The target is a DUF3223 domain-containing protein from Pseudomonadota.

Target sequence: MARGKPVVLDSISFDNQSQAHAFFQEILQRYVPGEIVSPEDSIHLTGLFKRHPSYPEKVGPGVNYFEVKPAEFGSQCFCAVLMDGSKEGFSYKKCVTQRLD

Starting minibinder sequence: SEEEEAERERREVEGLVRYMERIQERLDTRPIPDQTLRAQIEILESLGVVLRGLRNSADAVAFLERLLAQARARLAAQQ

Predicted starting complex, target first:
């Protein structure tokens, strides 16, 4: 599929993947590990999470809210907290670059 | 090699210290909801397990213990 395609989410659209990457990087940097993502920011993450490469397998009971958790090498990542209380960490970068048929 | 392994551990300690500095900044500058404090305490406890397994981590462990004490005291005061 073509690289540099627009990234279209339910809540927002981007001209290309670079803009989407920058947007979600900025959201992530608003938080430190252990914090819950605001309702406003979560609207965009809901649409983004649907693009995750393993979305059908990971969605389960649906997303309750998002938080930020530690990741490797002193980094951090978003984490979907599902309705059953289970947690699914994910890379926003993979969601941005994931091709959709 | 031992040199490569030691360098990787130093970078890991440095990364974990950066986490702790960010949590410290939150504790110093803003109110923190109970749910977030509990999550941060759990994170710090988990980091402690990792840090104690790394060489040359004594200063980081001391920082972590002070930060844990501060977070626990804050949570207790808010309840």
């Amino acid at each position: 599929m073509a690289r540099g395609k627009p990234v279209v989410l339910d809540s927002i659209s981007f001209d290309n993947q670079s803009q989407a990457h920058a947007f979600f990087q900025e959201i992530l940097q608003r938080y430190v590990p252990g914090e819950i993502v605001s309702p406003e920011d979560s609207i965009h993450l809901t649409g983004l999470f649907k693009r995750h490469p393993s979305y059908p397998e990971k969605v389960g009971p649906g997303v309750n809210y998002f938080e930020v958790k530690p990741a490797e090498f002193g980094s951090q990542c978003f984490c979907a907290v599902l309705m059953d209380g289970s947690k699914e960490g994910f890379s926003y970068k993979k969601c941005v670059t994931q091709r959709l048929d | 090699s031992e040199e490569e392994e030691a360098e990787r551990e130093r970078r890991e300690v440095e990364g974990l210290v950066r986490y702790m500095e960010r949590i410290q900044e939150r504790l110093d500058t803003r109110p923190i909801p109970d749910q977030t404090l509990r999550a941060q305490i759990e994170i710090l406890e988990s980091l402690g397990v990792v840090l104690r397994g790394l060489r040359n981590s004594a200063d980081a462990v001391a920082f972590l213990e002070r930060l844990l004490a501060q977070a626990r005291a804050r949570l207790a005061a808010q309840q």

Every structure here is modelled, and every effect on binding is computed from the modelled interface rather than measured in an experiment.

Q: What does Ile43His do in the binder's second helix?

A: It comes out far behind in the prediction. Ile43 rests against the target's Pro33 and Pro70, while the histidine version cannot be placed reliably on the target. Proline rings offer a nonpolar surface, which probably suits isoleucine better than a polar imidazole.

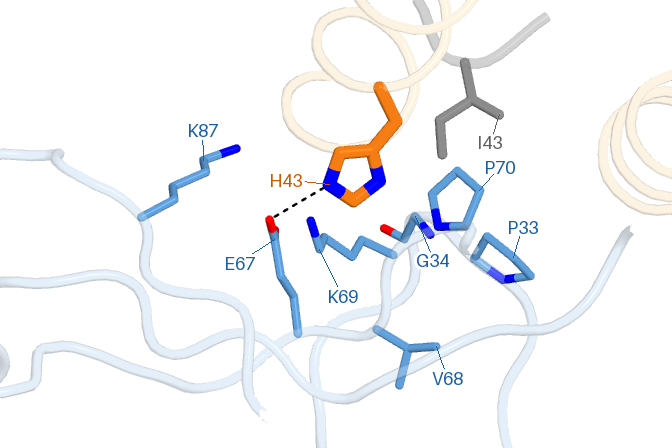
Ile43His near target Pro33 and Pro70, with the old side chain gray, the new one orange and target residues blue. Each close-up shows one of several predicted models, with close polar atoms joined by dashes; the text goes by what most predictions agree on, which may be fewer bonds.

Q: How does Tyr19Phe, in the first helix, fare?

A: The prediction puts it behind the parent, the best design so far. Tyr19 lies against target Pro33, Pro70, Gly74 and Ser75, and hydrogen-bonds to the backbone of target Ala71 and Ser75. Phenylalanine keeps only the proline contacts, suggesting that the hydroxyl helps seat an aromatic ring here.

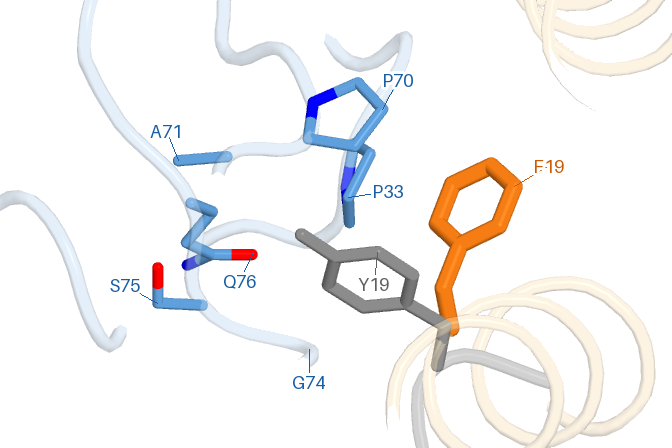
Tyr19Phe with target Pro33, Pro70, Ala71, Gly74 and Ser75.

Q: What happens with Thr36Ala in the second helix?

A: This swap falls far behind in the prediction. Thr36 leans on the target's Glu35, and with alanine no dependable complex emerges. A lone methyl group may be too small to fill the space against that loop.

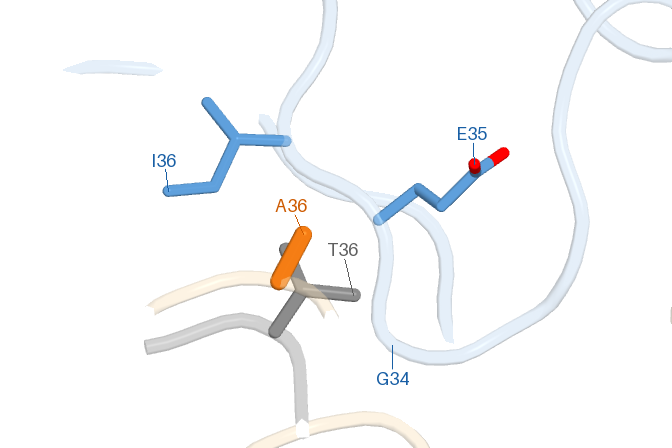
Thr36Ala beside target Gly34, Glu35 and Ile36.

Q: And Gln35Met, one position earlier?

A: Far behind the parent, as computed. Binder Gln35 touches target Ile36 and hydrogen-bonds to target Tyr65. Methionine has similar length without the amide, but its model is too uncertain to show whether the missing bond is responsible.

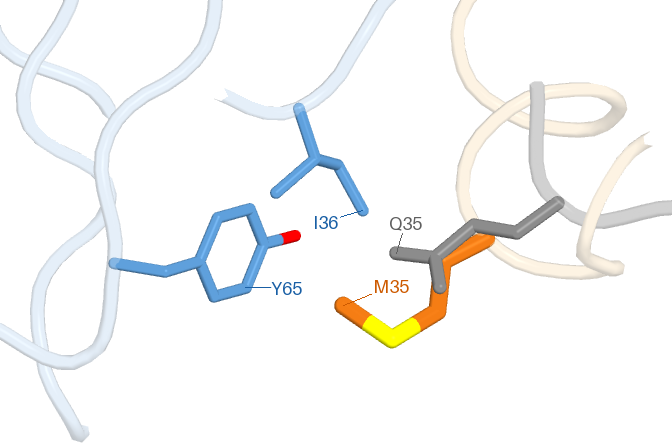
Gln35Met with target Ile36 and Tyr65.

Q: What comes of pairing Gly15Val with Arg26Asp in the first helix?

A: The pair comes out far behind in the prediction. Position 15 only grazes target Gly74 with either residue. Arg26 hydrogen-bonds to the backbone of target Arg30, lies against target Val32 and Glu35, and forms a salt bridge with that glutamate. Aspartate keeps the Val32 contact but brings a negative charge near Glu35, which pairs with the binder's own Arg30 instead. Repulsion is a plausible cause, though the round does not separate the swaps.

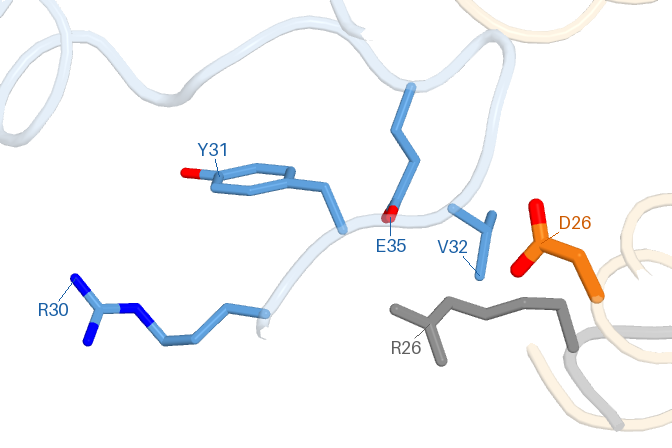
Arg26Asp with target Arg30, Val32 and Glu35.

Q: How does Arg26Met compare with the parent?

A: It lands far behind in the prediction, with no trustworthy placement on the target. Methionine is long and flexible like arginine, but cannot form the salt bridge to target Glu35 or donate the hydrogen bond to the target's backbone.

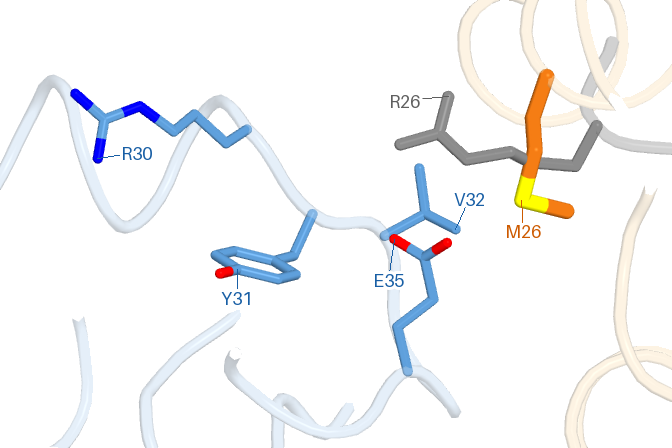
Arg26Met near target Arg30, Val32 and Glu35.

Q: What about Arg26Leu?

A: The prediction leaves this one far behind too, and its binding mode is unresolved. Leucine suits a helix and could in principle cover target Val32, but it offers no partner for the charge on target Glu35.

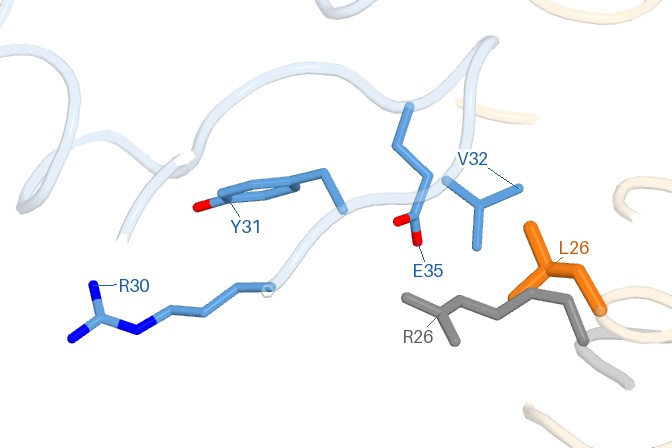
Arg26Leu alongside target Arg30, Val32 and Glu35.

Q: What is the effect of Thr36Tyr?

A: The design comes out far behind in the prediction. Threonine's compact side chain sits against target Glu35, whereas tyrosine yields no reliable complex. The large ring may crowd the loop, so added bulk seems no better than trimming to alanine.

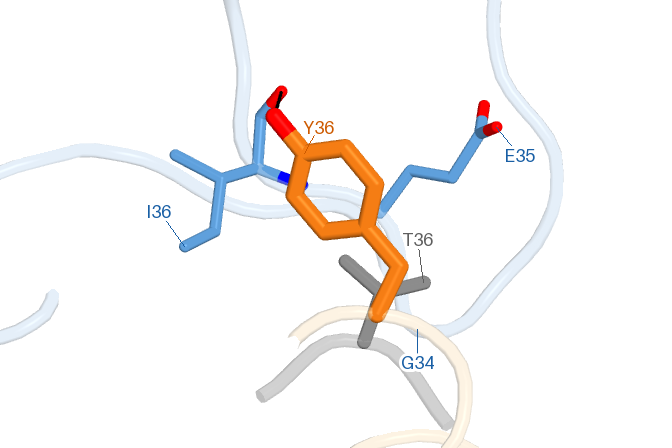
Thr36Tyr next to target Gly34, Glu35 and Ile36.

Q: Where does Arg26Tyr leave the design?

A: Far behind in the prediction, without a convincing docked arrangement. Tyrosine can donate a hydrogen bond, but it is rigid and neutral, and probably a poor stand-in for a cation bridging the target's Arg30 backbone and Glu35.

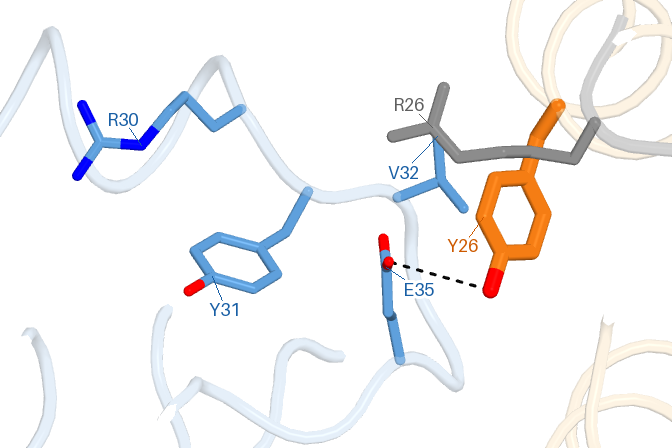
Arg26Tyr with target Arg30, Val32 and Glu35.

Q: What do Arg26Met and Ala39Gly do together?

A: They come out far behind in the prediction, and the binder's position is uncertain. Besides removing arginine's salt bridge, this round takes away the second-helix methyl group that touches target Gly34. Glycine can loosen a helix, but Arg26Met alone already trails badly, so glycine's share is unknown.

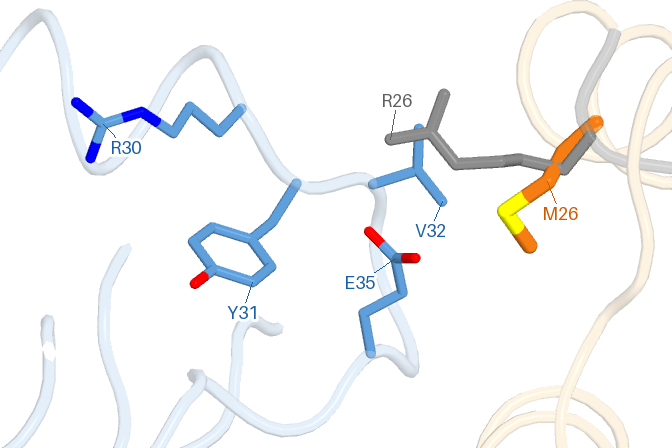
Arg26Met beside target Arg30, Val32 and Glu35.

Q: How does Tyr19Phe fare when joined by Arg22Val?

A: The combination finishes far behind in the prediction, with no credible pose. In the parent's first helix, Arg22 lies against target Val32 and hydrogen-bonds to target Gln76 and the backbone of target Tyr31. Valine's side chain cannot make those bonds. Since Tyr19Phe alone costs less, losing Arg22 probably adds to the damage.

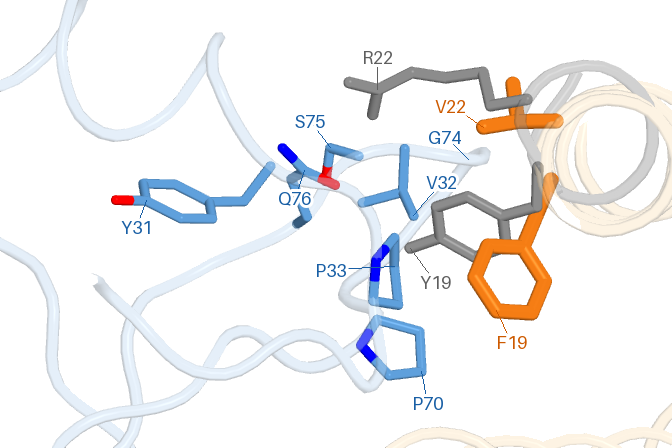
Tyr19Phe and Arg22Val with target Tyr31, Val32, Pro33, Pro70 and Gln76.

Q: What follows from Ala71Leu in the binder's third helix?

A: It comes out ahead in the prediction and becomes the parent. Neither residue makes lasting contact with the target, yet the interface shifts. Binder Tyr19 now touches target Val32 and hydrogen-bonds to the backbone of target Pro33, while binder Thr36 bonds to the backbone of target Gly34. Leucine may adjust how the binder's helices fit together, though the contacts do not establish that.

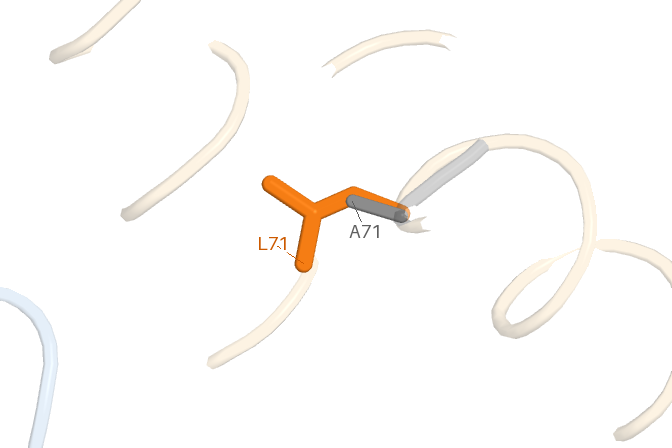
Ala71Leu in the binder, with no target residue close enough to be drawn.

Q: What does Arg26Lys do to this parent?

A: Lysine comes out behind in the prediction. It retains arginine's bond to the target's Arg30 backbone, its contact with Val32 and its salt bridge to Glu35. However, the contacts that binder Tyr19 and Thr36 gained in the previous round disappear. Charge appears to be only part of the requirement, and arginine's longer reach and broad guanidinium group may position the binder better.

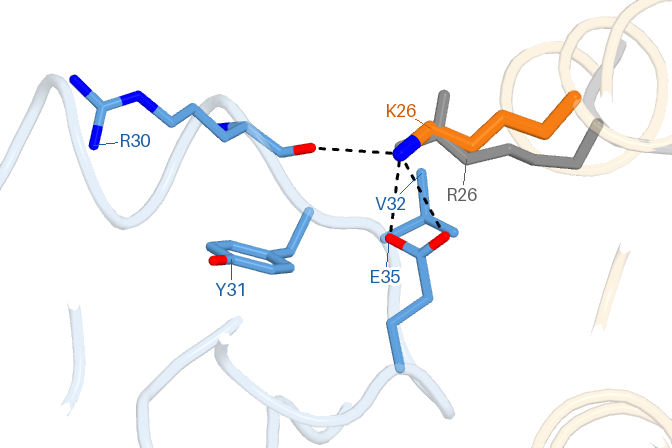
Arg26Lys with target Arg30, Val32 and Glu35.

Q: How do Tyr19Met and Ala39Gln fare as a pair?

A: The prediction places them ahead, and both are carried forward with Leu71. Met19 gives up tyrosine's contact with target Val32 and its bond to the Pro33 backbone, settling against target Pro33, Pro70 and Gly74. Binder Ile23 now touches Val32, while binder Arg18 loses a bond to the backbone of target Phe73.

Gln39 keeps alanine's contact with target Gly34 and adds hydrogen bonds to its backbone and to target Glu67. A flexible nonpolar chain plausibly suits the prolines, and an amide the polar groups, but neither swap is tested alone.

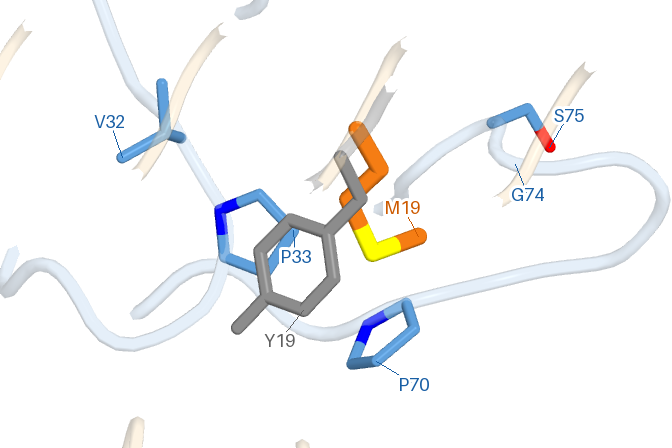
Tyr19Met with target Val32, Pro33, Pro70 and Gly74.

Q: What changes with Thr36Ile?

A: It comes out about level in the prediction, so Thr36 stays. Isoleucine still touches target Glu35 but loses threonine's contact and hydrogen bond with target Gly34. Elsewhere, binder Arg26 moves against Glu35 and binder Leu47 against target Pro70. A compact, branched shape may matter more than the hydroxyl, although alanine and tyrosine were tried on a different parent.

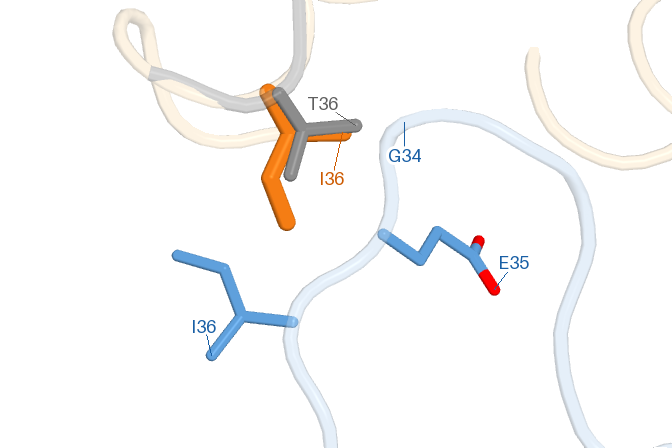
Thr36Ile beside target Gly34, Glu35 and Ile36.

Q: What does Gln35Met do on the current parent?

A: Here the prediction has it roughly even, and Gln35 is retained. Methionine keeps the contact with target Ile36 and lies against target Tyr65 instead of hydrogen-bonding to it. The same swap trails badly on the starting design, so perhaps the intervening changes make the interface less dependent on this bond.

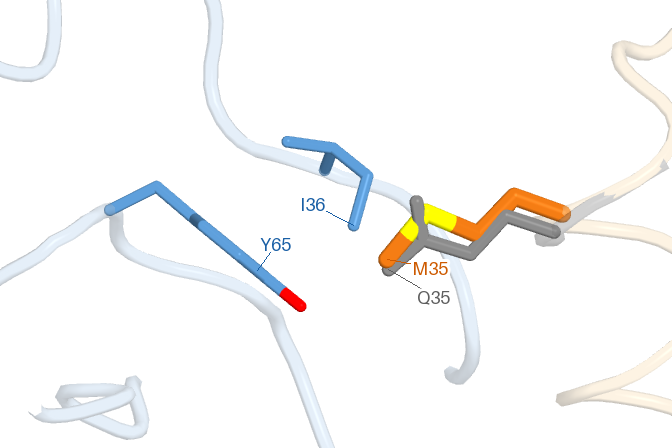
Gln35Met against target Ile36 and Tyr65.

Q: What happens when Leu16Phe accompanies Gln40Glu?

A: Together they fall behind in the prediction. Position 16, in the first helix, only brushes target Gly74 either way. In the second helix, Gln40 hydrogen-bonds to the backbone of target Pro33. Glutamate loses that bond and puts a negative charge near target Glu35, and binder Thr36 lets go of target Gly34. The contacts point toward position 40, without excluding an effect of Phe16.

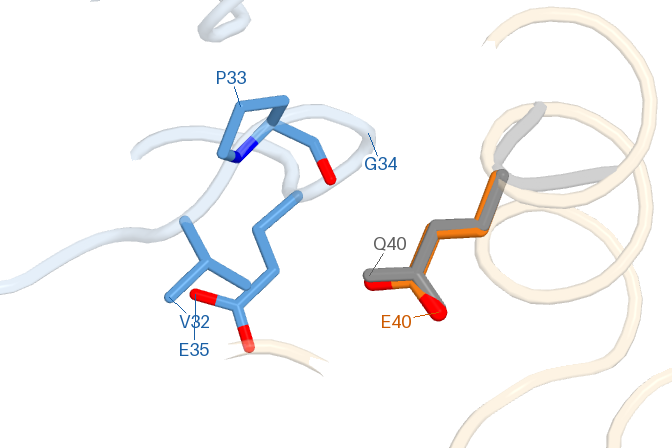
Gln40Glu with target Pro33, Gly34 and Glu35.

Q: What is the result of Gln35Tyr with Leu47Lys, both in the second helix?

A: They come out about even in the prediction, and neither is kept. Tyr35 preserves the contact with target Ile36 and the bond to Tyr65, and adds a bond to target Glu67. Lys47 rests on target Pro70, which leucine hardly reaches, and binder Arg30 pairs with target Glu35. Meanwhile, binder Ile23 leaves target Val32, and binder Arg26 and Gln39 lose their bonds to the target's backbone. The gains and losses may simply cancel.

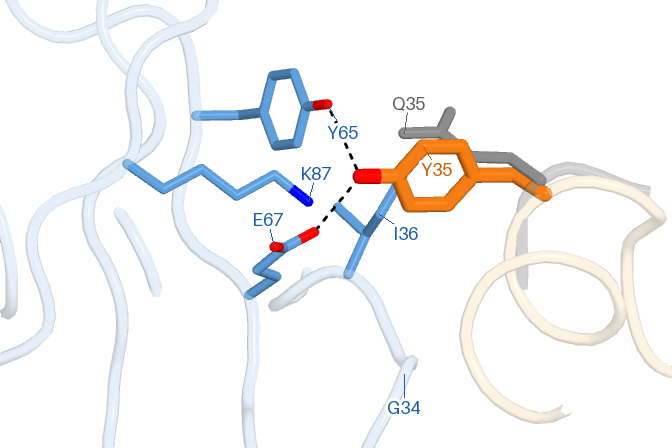
Gln35Tyr with target Ile36, Tyr65 and Glu67.

Q: How does Arg26Tyr do alongside Gln40Asn?

A: This design comes out far behind in the prediction. Asn40 preserves glutamine's bond to the backbone of target Pro33. Tyr26 touches target Val32 and hydrogen-bonds to target Glu35, but lacks arginine's salt bridge and its bond to the target's Arg30 backbone. The binder's Arg30 pairs with Glu35, while its Thr36 loses hold of target Gly34. Tyrosine's earlier result makes it the likelier cause, though asparagine may contribute.

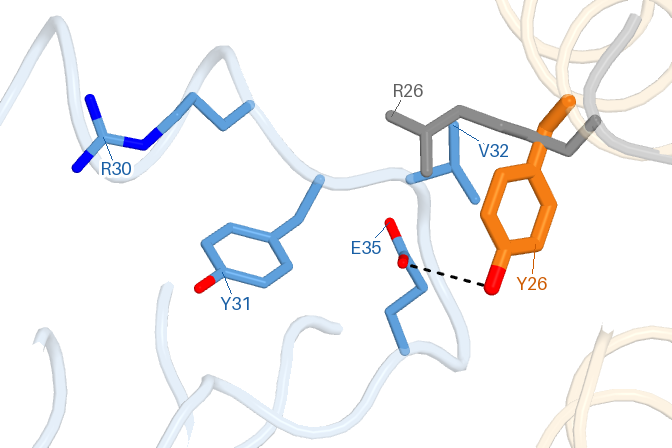
Arg26Tyr near target Arg30, Val32 and Glu35.

Q: Which design is best overall?

A: The one carrying Tyr19Met, Ala39Gln and Ala71Leu. It comes out far ahead of the starting design in the prediction, with a confidently modelled interface.

Final sequence: SEEEEAERERREVEGLVRMMERIQERLDTRPIPDQTLRQQIEILESLGVVLRGLRNSADAVAFLERLLAQLRARLAAQQ

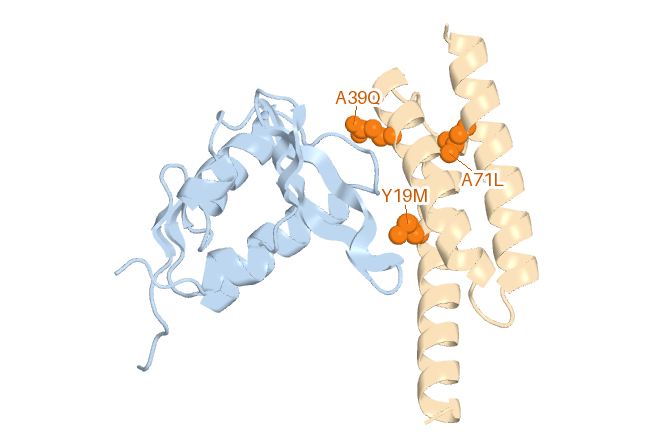
The final complex, with the target pale blue, the binder pale orange and the side chains that differ from the start as orange spheres.

Q: What does this target want from a binder?

A: The predictions favor a binder whose first and second helices grip the target's loop from Tyr31 to Ile36, with polar side chains bonding to its backbone and nonpolar ones covering Pro33 and the nearby Pro70.

On the first helix, they most clearly favor arginine at 26, pairing with target Glu35; even lysine falls short. Arg22 supplies further hydrogen bonds, Ile23 covers target Val32, and Met19, introduced with Gln39, lies on the prolines. Binder Arg8, Arg11 and Glu12 meet target Phe73, though their importance is untested.

On the second helix, the predictions favor nonpolar Ile43, hydrogen-bonding amides at 39 and 40, and a compact, branched residue at 36. Position 35 tolerates glutamine or methionine once the other improvements are present. Away from the interface, leucine is favored over alanine at binder position 71.

The changes the predictions disfavor are negative charge near target Glu35, neutral residues at 26, histidine at 43, phenylalanine at 19, alanine or tyrosine at 36 and, probably, a short nonpolar residue at 22.